Designing a nanobody against a bacterial sensor histidine kinase

The target is a two-component sensor histidine kinase from Halalkalibacter akibai, possibly just one domain of it. The binder is a nanobody, and numbering runs sequentially along each chain.

Target sequence: MSRMLELLGKMLRIGLSKGDSIITIEKELTYLDYYMRIQKIQLEDRFEFKIDSPKELEHYYIPKLTLQPFVENAVIHGFQDGRKGKVTISVQEEANHLIIKVIDNGIGFNTLTPSKNKLHTGGYGIRNVIERLDVYFGKETSVNVMNREEGGIMVLIRIPKVKEQSGIQHTTA

Starting nanobody: EVQLVESGGGLVQAGESLRLSCAASGSDYIIDYMGWYRQPPGKQREGVAAIWGRILFIYAESVKGRFAISKANAKNTVYLQMNSLRPEDTAVYYCKVEDRGVDYWGQGTQVTVSS

Co-folded model of the target and the binder:
């Protein structure tokens, strides 16, 4: 109980950072680590979480909570078959872009419709992230979602490298 | 009511390409979700590719890297570029859109890939 409350407090500090709509990848991954520790407690260790992120890439910036809805979705749907769940996050670079993957070992999906039940946590989480990324980056970003041959889902997020907190500009409508 | 007009199917040889298109009419709104499904001979219908908004792309693993979905919002038209076609891609391809919570399906277009 005390450990869970401590983790929740750390998550709220990051999630409620006043004035910061853009944070480092390091902070986003830290938030996800706290989230995953809470999930491991609630799921009684039926779940594994791995982050493969080079330290030199963690100083780049992304919109806050960009990865969170994809990780939440992976936990909810990747765990449903009763097998031990595993979620992996990797961060790599490719020229002027970052390639971020969220990979689970769950059932996958049989339809390609982003439904409330399959690509959605707590309402409109994934749709909100997609709309926000489109506003920030437009055609410089993409999100690709696919079933994996070995089972589970891969989400591939391609975003431009942003070196400074003031380096992201909103596109005007 | 939304009406869907599919085109671009046909008979091709393995390794060739086809481009499917599906134009949605009867909506005054930009349709956010548009996608393609297929039904291979003797099998159930399966999802192939979908696009939500402008930047969310969803692909079946079997077509990743070979097929590309795109959308022209001004025309409410979705396209499927199918490259490096294989005989196992033979199927009736169906367009699906979701407009304001209602699913609409096209009539299907046959794609046949011979070896």
């Amino acid at each position: 109980m005390s450990r869970m409350l401590e983790l929740l407090g750390k998550m709220l500090r990051i999630g409620l950072s006043k004035g910061d709509s853009i944070i480092t990848i390091e902070k986003e991954l830290t938030y996800l680590d706290y989230y995953m520790r809470i999930q491991k407690i609630q799921l009684e260790d039926r779940f594994e979480f791995k982050i493969d992120s080079p330290k030199e890439l963690e100083h780049y910036y992304i919109p806050k909570l960009t990865l969170q809805p994809f990780v939440e979705n992976a936990v909810i749907h990747g765990f449903q078959d009763g097998r031990k769940g595993k979620v992996t996050i990797s961060v790599q670079e490719e020229a002027n872009h970052l390639i971020i993957k969220v990979i689970d070992n769950g059932i996958g999906f049989n339809t390609l419709t982003p439904s409330k039940n399959k690509l959605h946590t707590g309402g409109y989480g994934i749709r909100n992230v997609i709309e926000r990324l489109d506003v920030y980056f437009g055609k410089e970003t993409s999100v690709n979602v696919m079933n994996r041959e070995e089972g589970g889902i891969m989400v591939l997020i391609r975003i431009p490298k942003v070196k400074e907190q003031s380096g992201i500009q909103h596109t005007t409508a | 009511e939304v009406q869907l007009v599919e085109s671009g199917g046909g008979l091709v040889q393995a390794g060739e390409s086809l481009r499917l298109s599906c134009a949605a009419s009867g909506s005054d709104y930009i349709i956010d979700y548009m996608g393609w499904y297929r039904q291979p001979p003797g099998k159930q219908r399966e999802g192939v590719a979908a696009i939500w908004g402008r930047i969310l792309f969803i692909y079946a693993e079997s077509v990743k890297g070979r097929f590309a979905i795109s959308k022209a919002n001004a025309k409410n038209t979705v396209y499927l570029q199918m490259n490096s076609l294989r005989p196992e891609d033979t199927a009736v391809y169906y367009c699906k859109v979701e407009d304001r919570g209602v699913d609409y399906w096209g009539q299907g277009t046959q794609v046949t890939v011979s070896s």

The site spans a helical face of the target around Arg127, Ile130 and Asp134, a strand from Ser142 to Met146, and a loop that includes Phe109 and Leu112. Initially, the binder's CDR2 pairs with that strand through backbone hydrogen bonds, while its Tyr33, Tyr37 and Lys96 meet the loop. All structures and effects here are computed predictions, and none has been confirmed by experiment.

Each variant is built on, and compared with, the best design so far. Substitutions always refer to the binder.

What does Glu98→Tyr do in CDR3? Result: It is predicted to impair binding. The glutamate only grazes target Thr113, whereas the tyrosine lies against target Lys116, and binder Asp32 gains a salt bridge to target Arg127. These added contacts do not explain the decline.

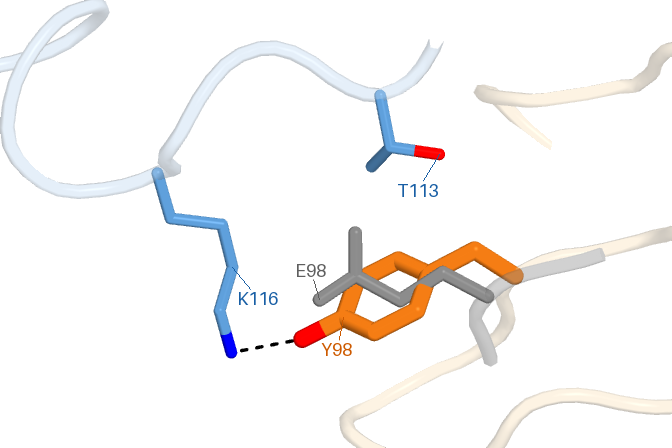
Glu98→Tyr near target Thr113 and Lys116, with the old side chain gray, the new one orange and target residues blue. Dashes in these pictures mark polar contacts in a single prediction; a bond that most other predictions lack is treated as absent in the text.

How about Asp32→Trp/Leu56→Met, in CDR1 and CDR2? Result: The pair is predicted to improve binding greatly, and both are kept. Asp32 has no stable contact, but tryptophan rests on target Arg127 and Ile130. Leu56 touches target Ile130 and Val143; the longer, flexible methionine also reaches Phe70, Leu119, Ile126 and Val145. The binder shifts, losing some contacts, including its Tyr59 backbone bond to target Val145. Burying more nonpolar surface probably outweighs those losses, though the credit cannot be divided.

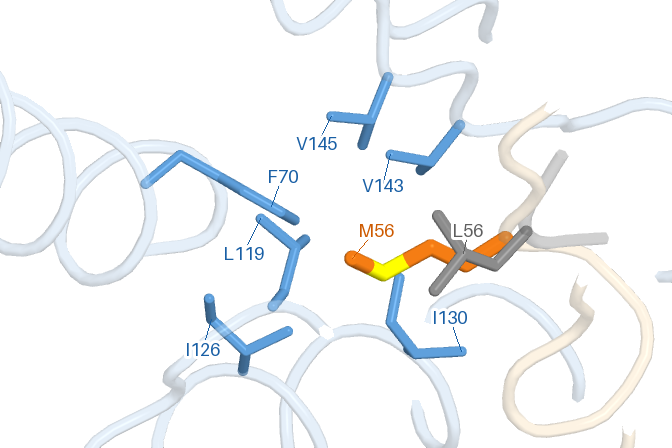
Leu56→Met among target Phe70, Leu119, Ile126, Ile130, Val143 and Val145.

What follows from Trp32→Thr/Tyr59→Leu, in the same two loops? Result: Predicted binding is severely impaired. Threonine gives up the tryptophan's hold on target Arg127 and Ile130, presumably being too short. Position 59 merely trades a glancing touch on target Val145 for one on Leu112, so the missing indole ring is the likelier cause.

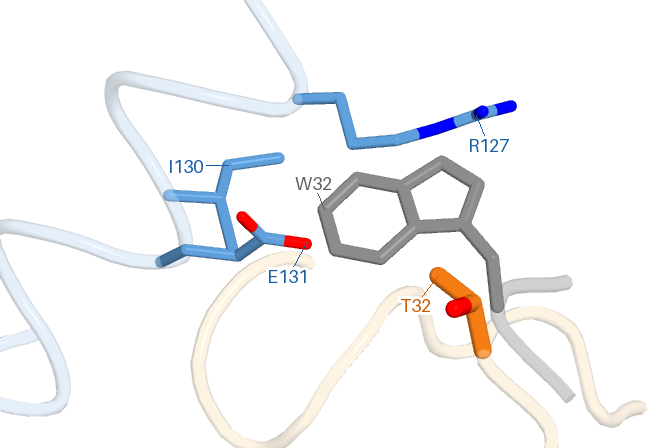
Trp32→Thr beside target Arg127, Ile130 and Glu131.

What happens with Phe57→Tyr/Ile58→Pro, neighbors in CDR2? Result: This variant is predicted to impair binding greatly, and no reliable bound arrangement emerges. Beforehand, the Phe57 backbone bonds to target Val143 and Val145, and Ile58 sits against target Phe109 and Val145. Proline restricts the backbone and lacks an amide hydrogen, so it may disrupt the strand pairing, although the tyrosine could contribute.

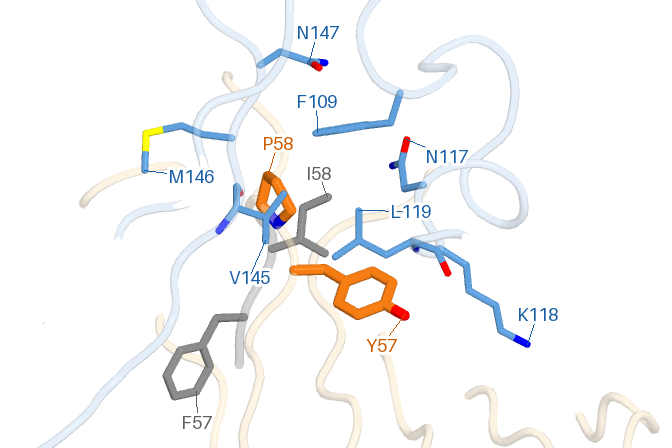
Phe57→Tyr/Ile58→Pro laid onto the earlier design's pose, near target Phe109, Val145 and Met146.

Where does Tyr33→Met/Phe57→Leu lead, in CDR1 and CDR2? Result: The prediction is impaired binding. Tyr33 only brushes target Lys118, and methionine finds no lasting partner. Leu57 retains the backbone bonds to target Val143 and Val145. With so little change in contacts, the cause is unclear, though losing flat aromatic surface may matter.

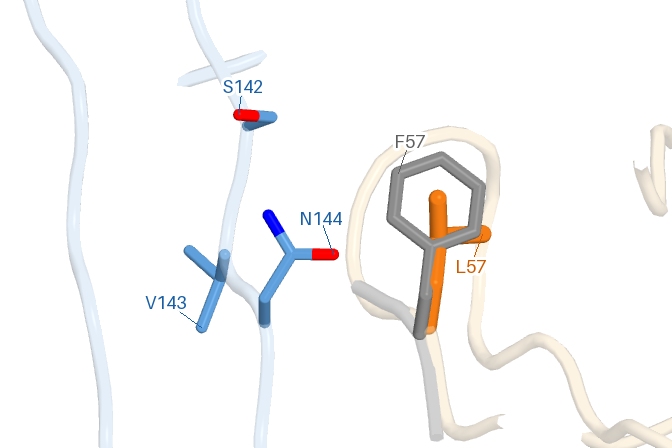
Phe57→Leu beside target Ser142, Val143 and Asn144.

What is the effect of Ile55→Asn/Met56→Leu in CDR2? Result: Binding is predicted to be greatly impaired, with no trustworthy placement of the binder. Ile55 had rested on target Ile130, Leu133, Asp134 and Thr141 while bonding to the Val143 backbone, and Met56 had occupied the adjoining hydrophobic pocket. The starting design docks with Leu56, so suspicion falls more on polar asparagine in a largely nonpolar spot.

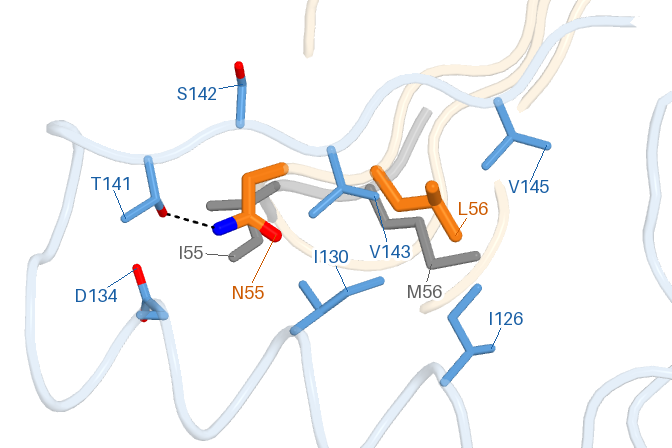
Ile55→Asn/Met56→Leu near target Ile126, Ile130, Asp134, Thr141 and Val143.

How does Tyr33→Trp/Arg100→Lys fare, in CDR1 and CDR3? Result: It is predicted to improve binding, and both substitutions carry forward. Where tyrosine skims target Lys118, tryptophan settles against Pro114, and proline rings stack well on aromatic faces. Neither residue at 100 engages the target consistently, which suggests, without proving, that Trp33 supplies the gain.

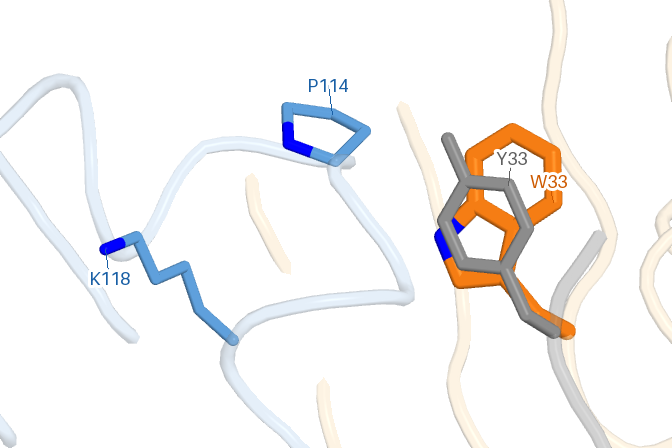
Tyr33→Trp near target Pro114 and Lys118.

And Trp33→Met/Ala50→Glu, in CDR1 and CDR2? Result: Together they are predicted to impair binding. Methionine loses target Pro114, which the glutamate now touches although alanine did not. Binder Arg54 also stops resting on target Asp134, and binder Met56 leaves target Phe70. A carboxylate is probably a poor replacement for an aromatic face against proline.

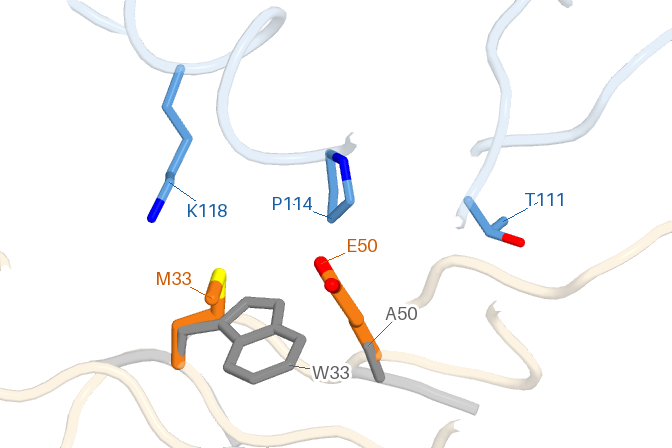
Trp33→Met/Ala50→Glu near target Thr111, Pro114 and Lys118.

What does Glu98→Tyr do in CDR3 of the present design? Result: Predicted binding is essentially unchanged, and Glu98 stays. The glutamate has no regular partner here, while tyrosine spreads over target Thr113, Pro114 and Ser115. Tyrosine has now added contact in both settings without predicted benefit, so touching more of the target is not enough.

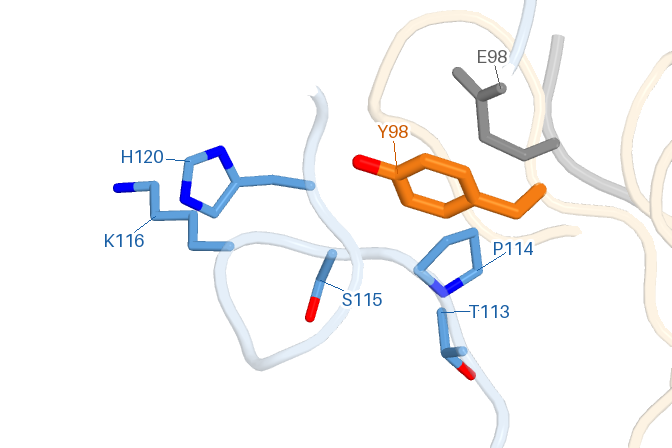
Glu98→Tyr near target Thr113, Pro114, Ser115, Lys116 and His120.

What comes of Trp32→Asp/Glu98→Val, in CDR1 and CDR3? Result: The model predicts greatly impaired binding. Trp32 covers target Arg127, Ile130 and Glu131. Aspartate forms a salt bridge with that arginine, but leaves the isoleucine and brings its negative charge near the glutamate. Val98 adds only a faint touch on target Thr113. The likely lesson is that broad packing suits this patch better than charge pairing.

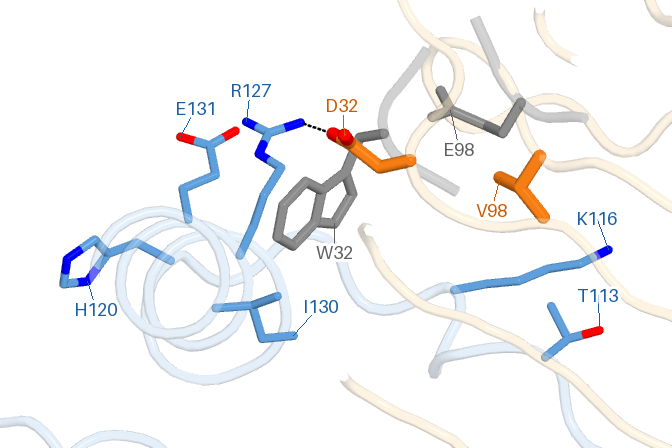
Trp32→Asp/Glu98→Val near target Thr113, Arg127, Ile130 and Glu131.

How about Phe57→Ile/Glu98→Asp, in CDR2 and CDR3? Result: These are predicted to impair binding. Isoleucine preserves the backbone bonds to the target strand but loses the ring's contact with Ser142 and Asn144. Binder Met56 exchanges target Phe70 for Val145, and neither acid at 98 holds a contact. As with Leu57, the phenyl ring appears to offer something that an aliphatic side chain cannot.

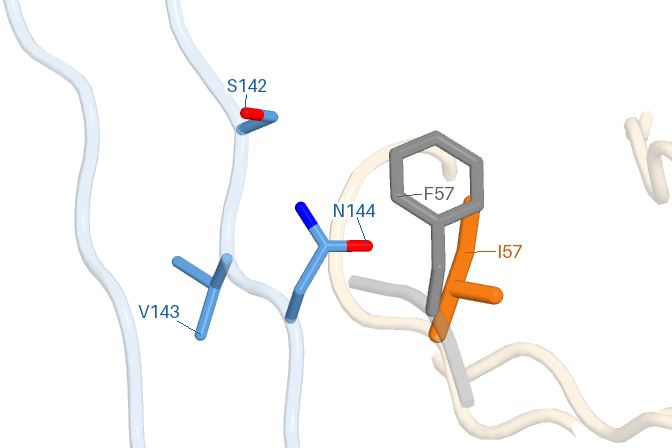
Phe57→Ile beside target Ser142, Val143 and Asn144.

What happens with Arg54→Lys/Asp103→Ser, in CDR2 and CDR3? Result: Predicted binding holds about level, and the pair is not adopted. Arginine forms a salt bridge with target Asp134, which lysine hardly reaches. Ser103 grazes target Thr113, where aspartate had no stable contact, and binder Met56 regains target Val145. Either the salt bridge is worth little or the small gains offset its loss.

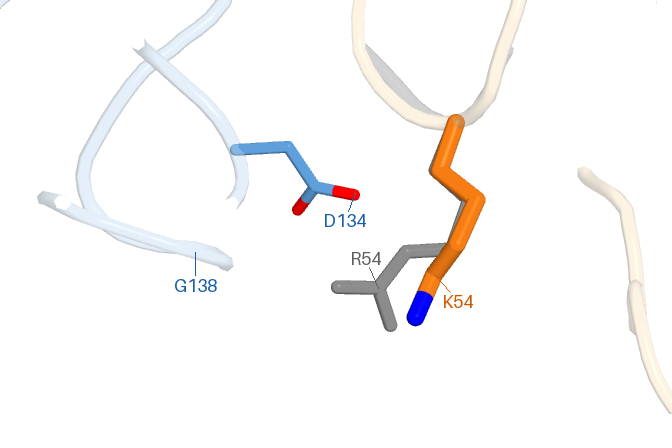
Arg54→Lys near target Asp134 and Gly138.

What does Ile58→Tyr do in CDR2? Result: This substitution is predicted to improve binding, and it joins the best design so far. Isoleucine touches target Phe109 and Leu112; tyrosine keeps Phe109 and reaches Thr111 instead. Binder Lys96 and Asp103 gain hydrogen bonds to the target's Leu112 backbone and Ser115, respectively. Binder Met56 picks up target Val145, while binder Ile55 loses target Thr141. The benefit belongs to this substitution, perhaps through aromatic packing and a better seating of the target loop.

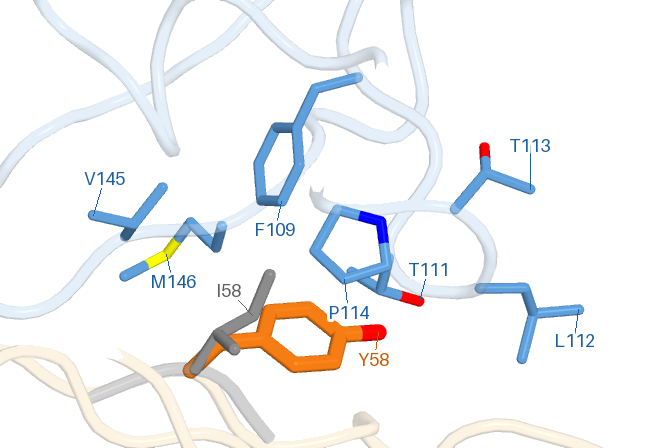
Ile58→Tyr near target Phe109, Thr111, Leu112 and Val145.

Where does Arg54→Met/Phe57→Asn lead in CDR2? Result: It is predicted to impair binding severely, and the binder cannot be placed with confidence. Methionine cannot reproduce the salt bridge to target Asp134, and small, polar asparagine replaces the ring lying over target Ser142 and Asn144. Since the bridge was lost earlier with little net effect, position 57 seems the stronger suspect, though Lys54 did retain the charge.

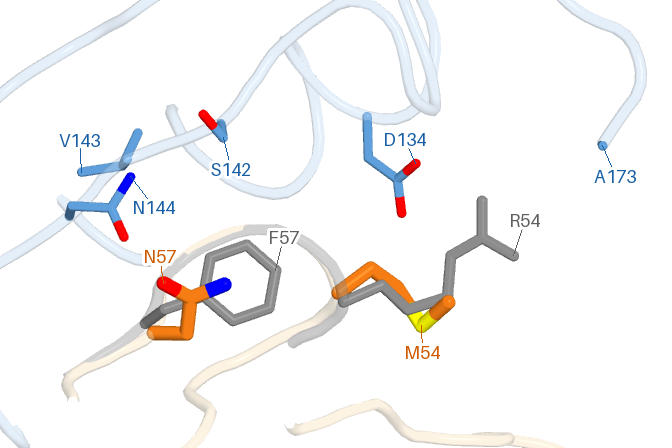
Arg54→Met/Phe57→Asn laid onto the earlier design's pose, near target Asp134, Ser142, Val143 and Asn144.

What is the effect of Ile55→Met in CDR2? Result: Binding is predicted to be impaired. Methionine keeps isoleucine's contacts with target Ile130, Leu133, Asp134 and Val143, and adds Thr141, while binder Tyr37 gains target Pro114. However, binder Arg54, Phe57 and Lys96 lose, respectively, packing on target Asp134, packing on Asn144 and the bond to Leu112. The rigid, beta-branched isoleucine, which favors strand geometry, may position the surrounding residues better.

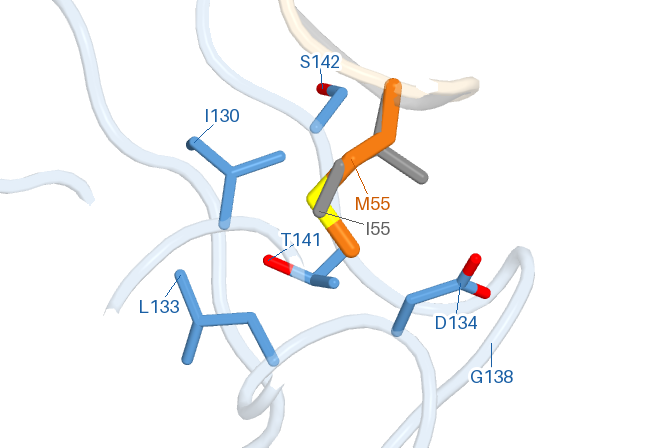
Ile55→Met among target Ile130, Leu133, Asp134 and Thr141.

How does Tyr59→Trp/Glu98→Asp fare, in CDR2 and CDR3? Result: The prediction is greatly impaired binding. Tyr59 only skims target Asn144 and Val145, whereas tryptophan lies on Phe109 and Thr111 and gains a backbone hydrogen bond to Asn147. Position 98 swaps a hydrogen bond with target His120 for a salt bridge with Lys116. The binder moves, and despite new contacts from its Trp52 and Arg54, its Ile55 loses target Leu133, Asp134 and the backbone bond to Val143. The bulkier ring may pull CDR2 out of its seat.

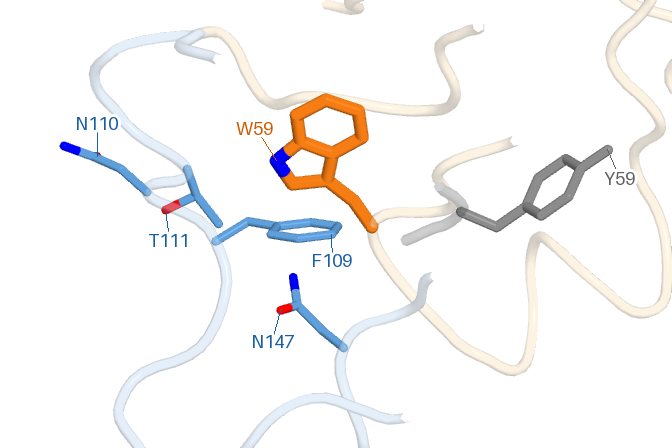
Tyr59→Trp, with the old binder laid onto the new pose, near target Phe109, Asn110, Thr111 and Asn147.

The best design overall carries Asp32→Trp/Tyr33→Trp/Leu56→Met/Ile58→Tyr/Arg100→Lys. It is predicted to bind far better than the start, with a confidently modelled interface.

Final nanobody: EVQLVESGGGLVQAGESLRLSCAASGSDYIIWWMGWYRQPPGKQREGVAAIWGRIMFYYAESVKGRFAISKANAKNTVYLQMNSLRPEDTAVYYCKVEDKGVDYWGQGTQVTVSS

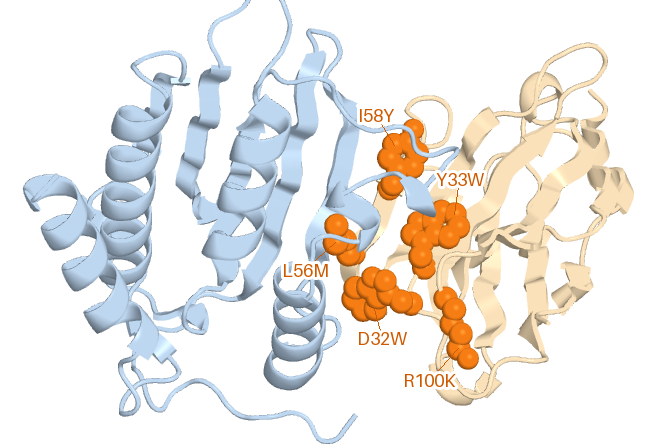
The whole final complex, with the target pale blue, the binder pale orange and side chains that differ from the start as orange spheres.

For this target, the predictions favor a CDR2 that pairs its backbone with target Val143 and Val145 and carries well-fitted hydrophobic side chains. That means branched Ile55 against target Ile130 and Leu133, flexible Met56 in the pocket lined by Phe70 and Ile126, Phe57 over Ser142 and Asn144, and Tyr58 against Phe109 and Thr111. In CDR1 they favor large aromatics, with Trp32 on target Arg127 and Ile130, and Trp33 on target Pro114 and His120. The binder's Arg54 salt bridge and CDR3 hydrogen bonds appear to play supporting roles.

The predictions argue against small polar residues at binder positions 32, 55 and 57, methionine at 33 or 55, aliphatic replacements at 57, proline at 58 and tryptophan at 59, although most were tried only alongside another substitution. Above all, they disfavor extra contacts that come at the cost of the hydrophobic packing or the strand pairing.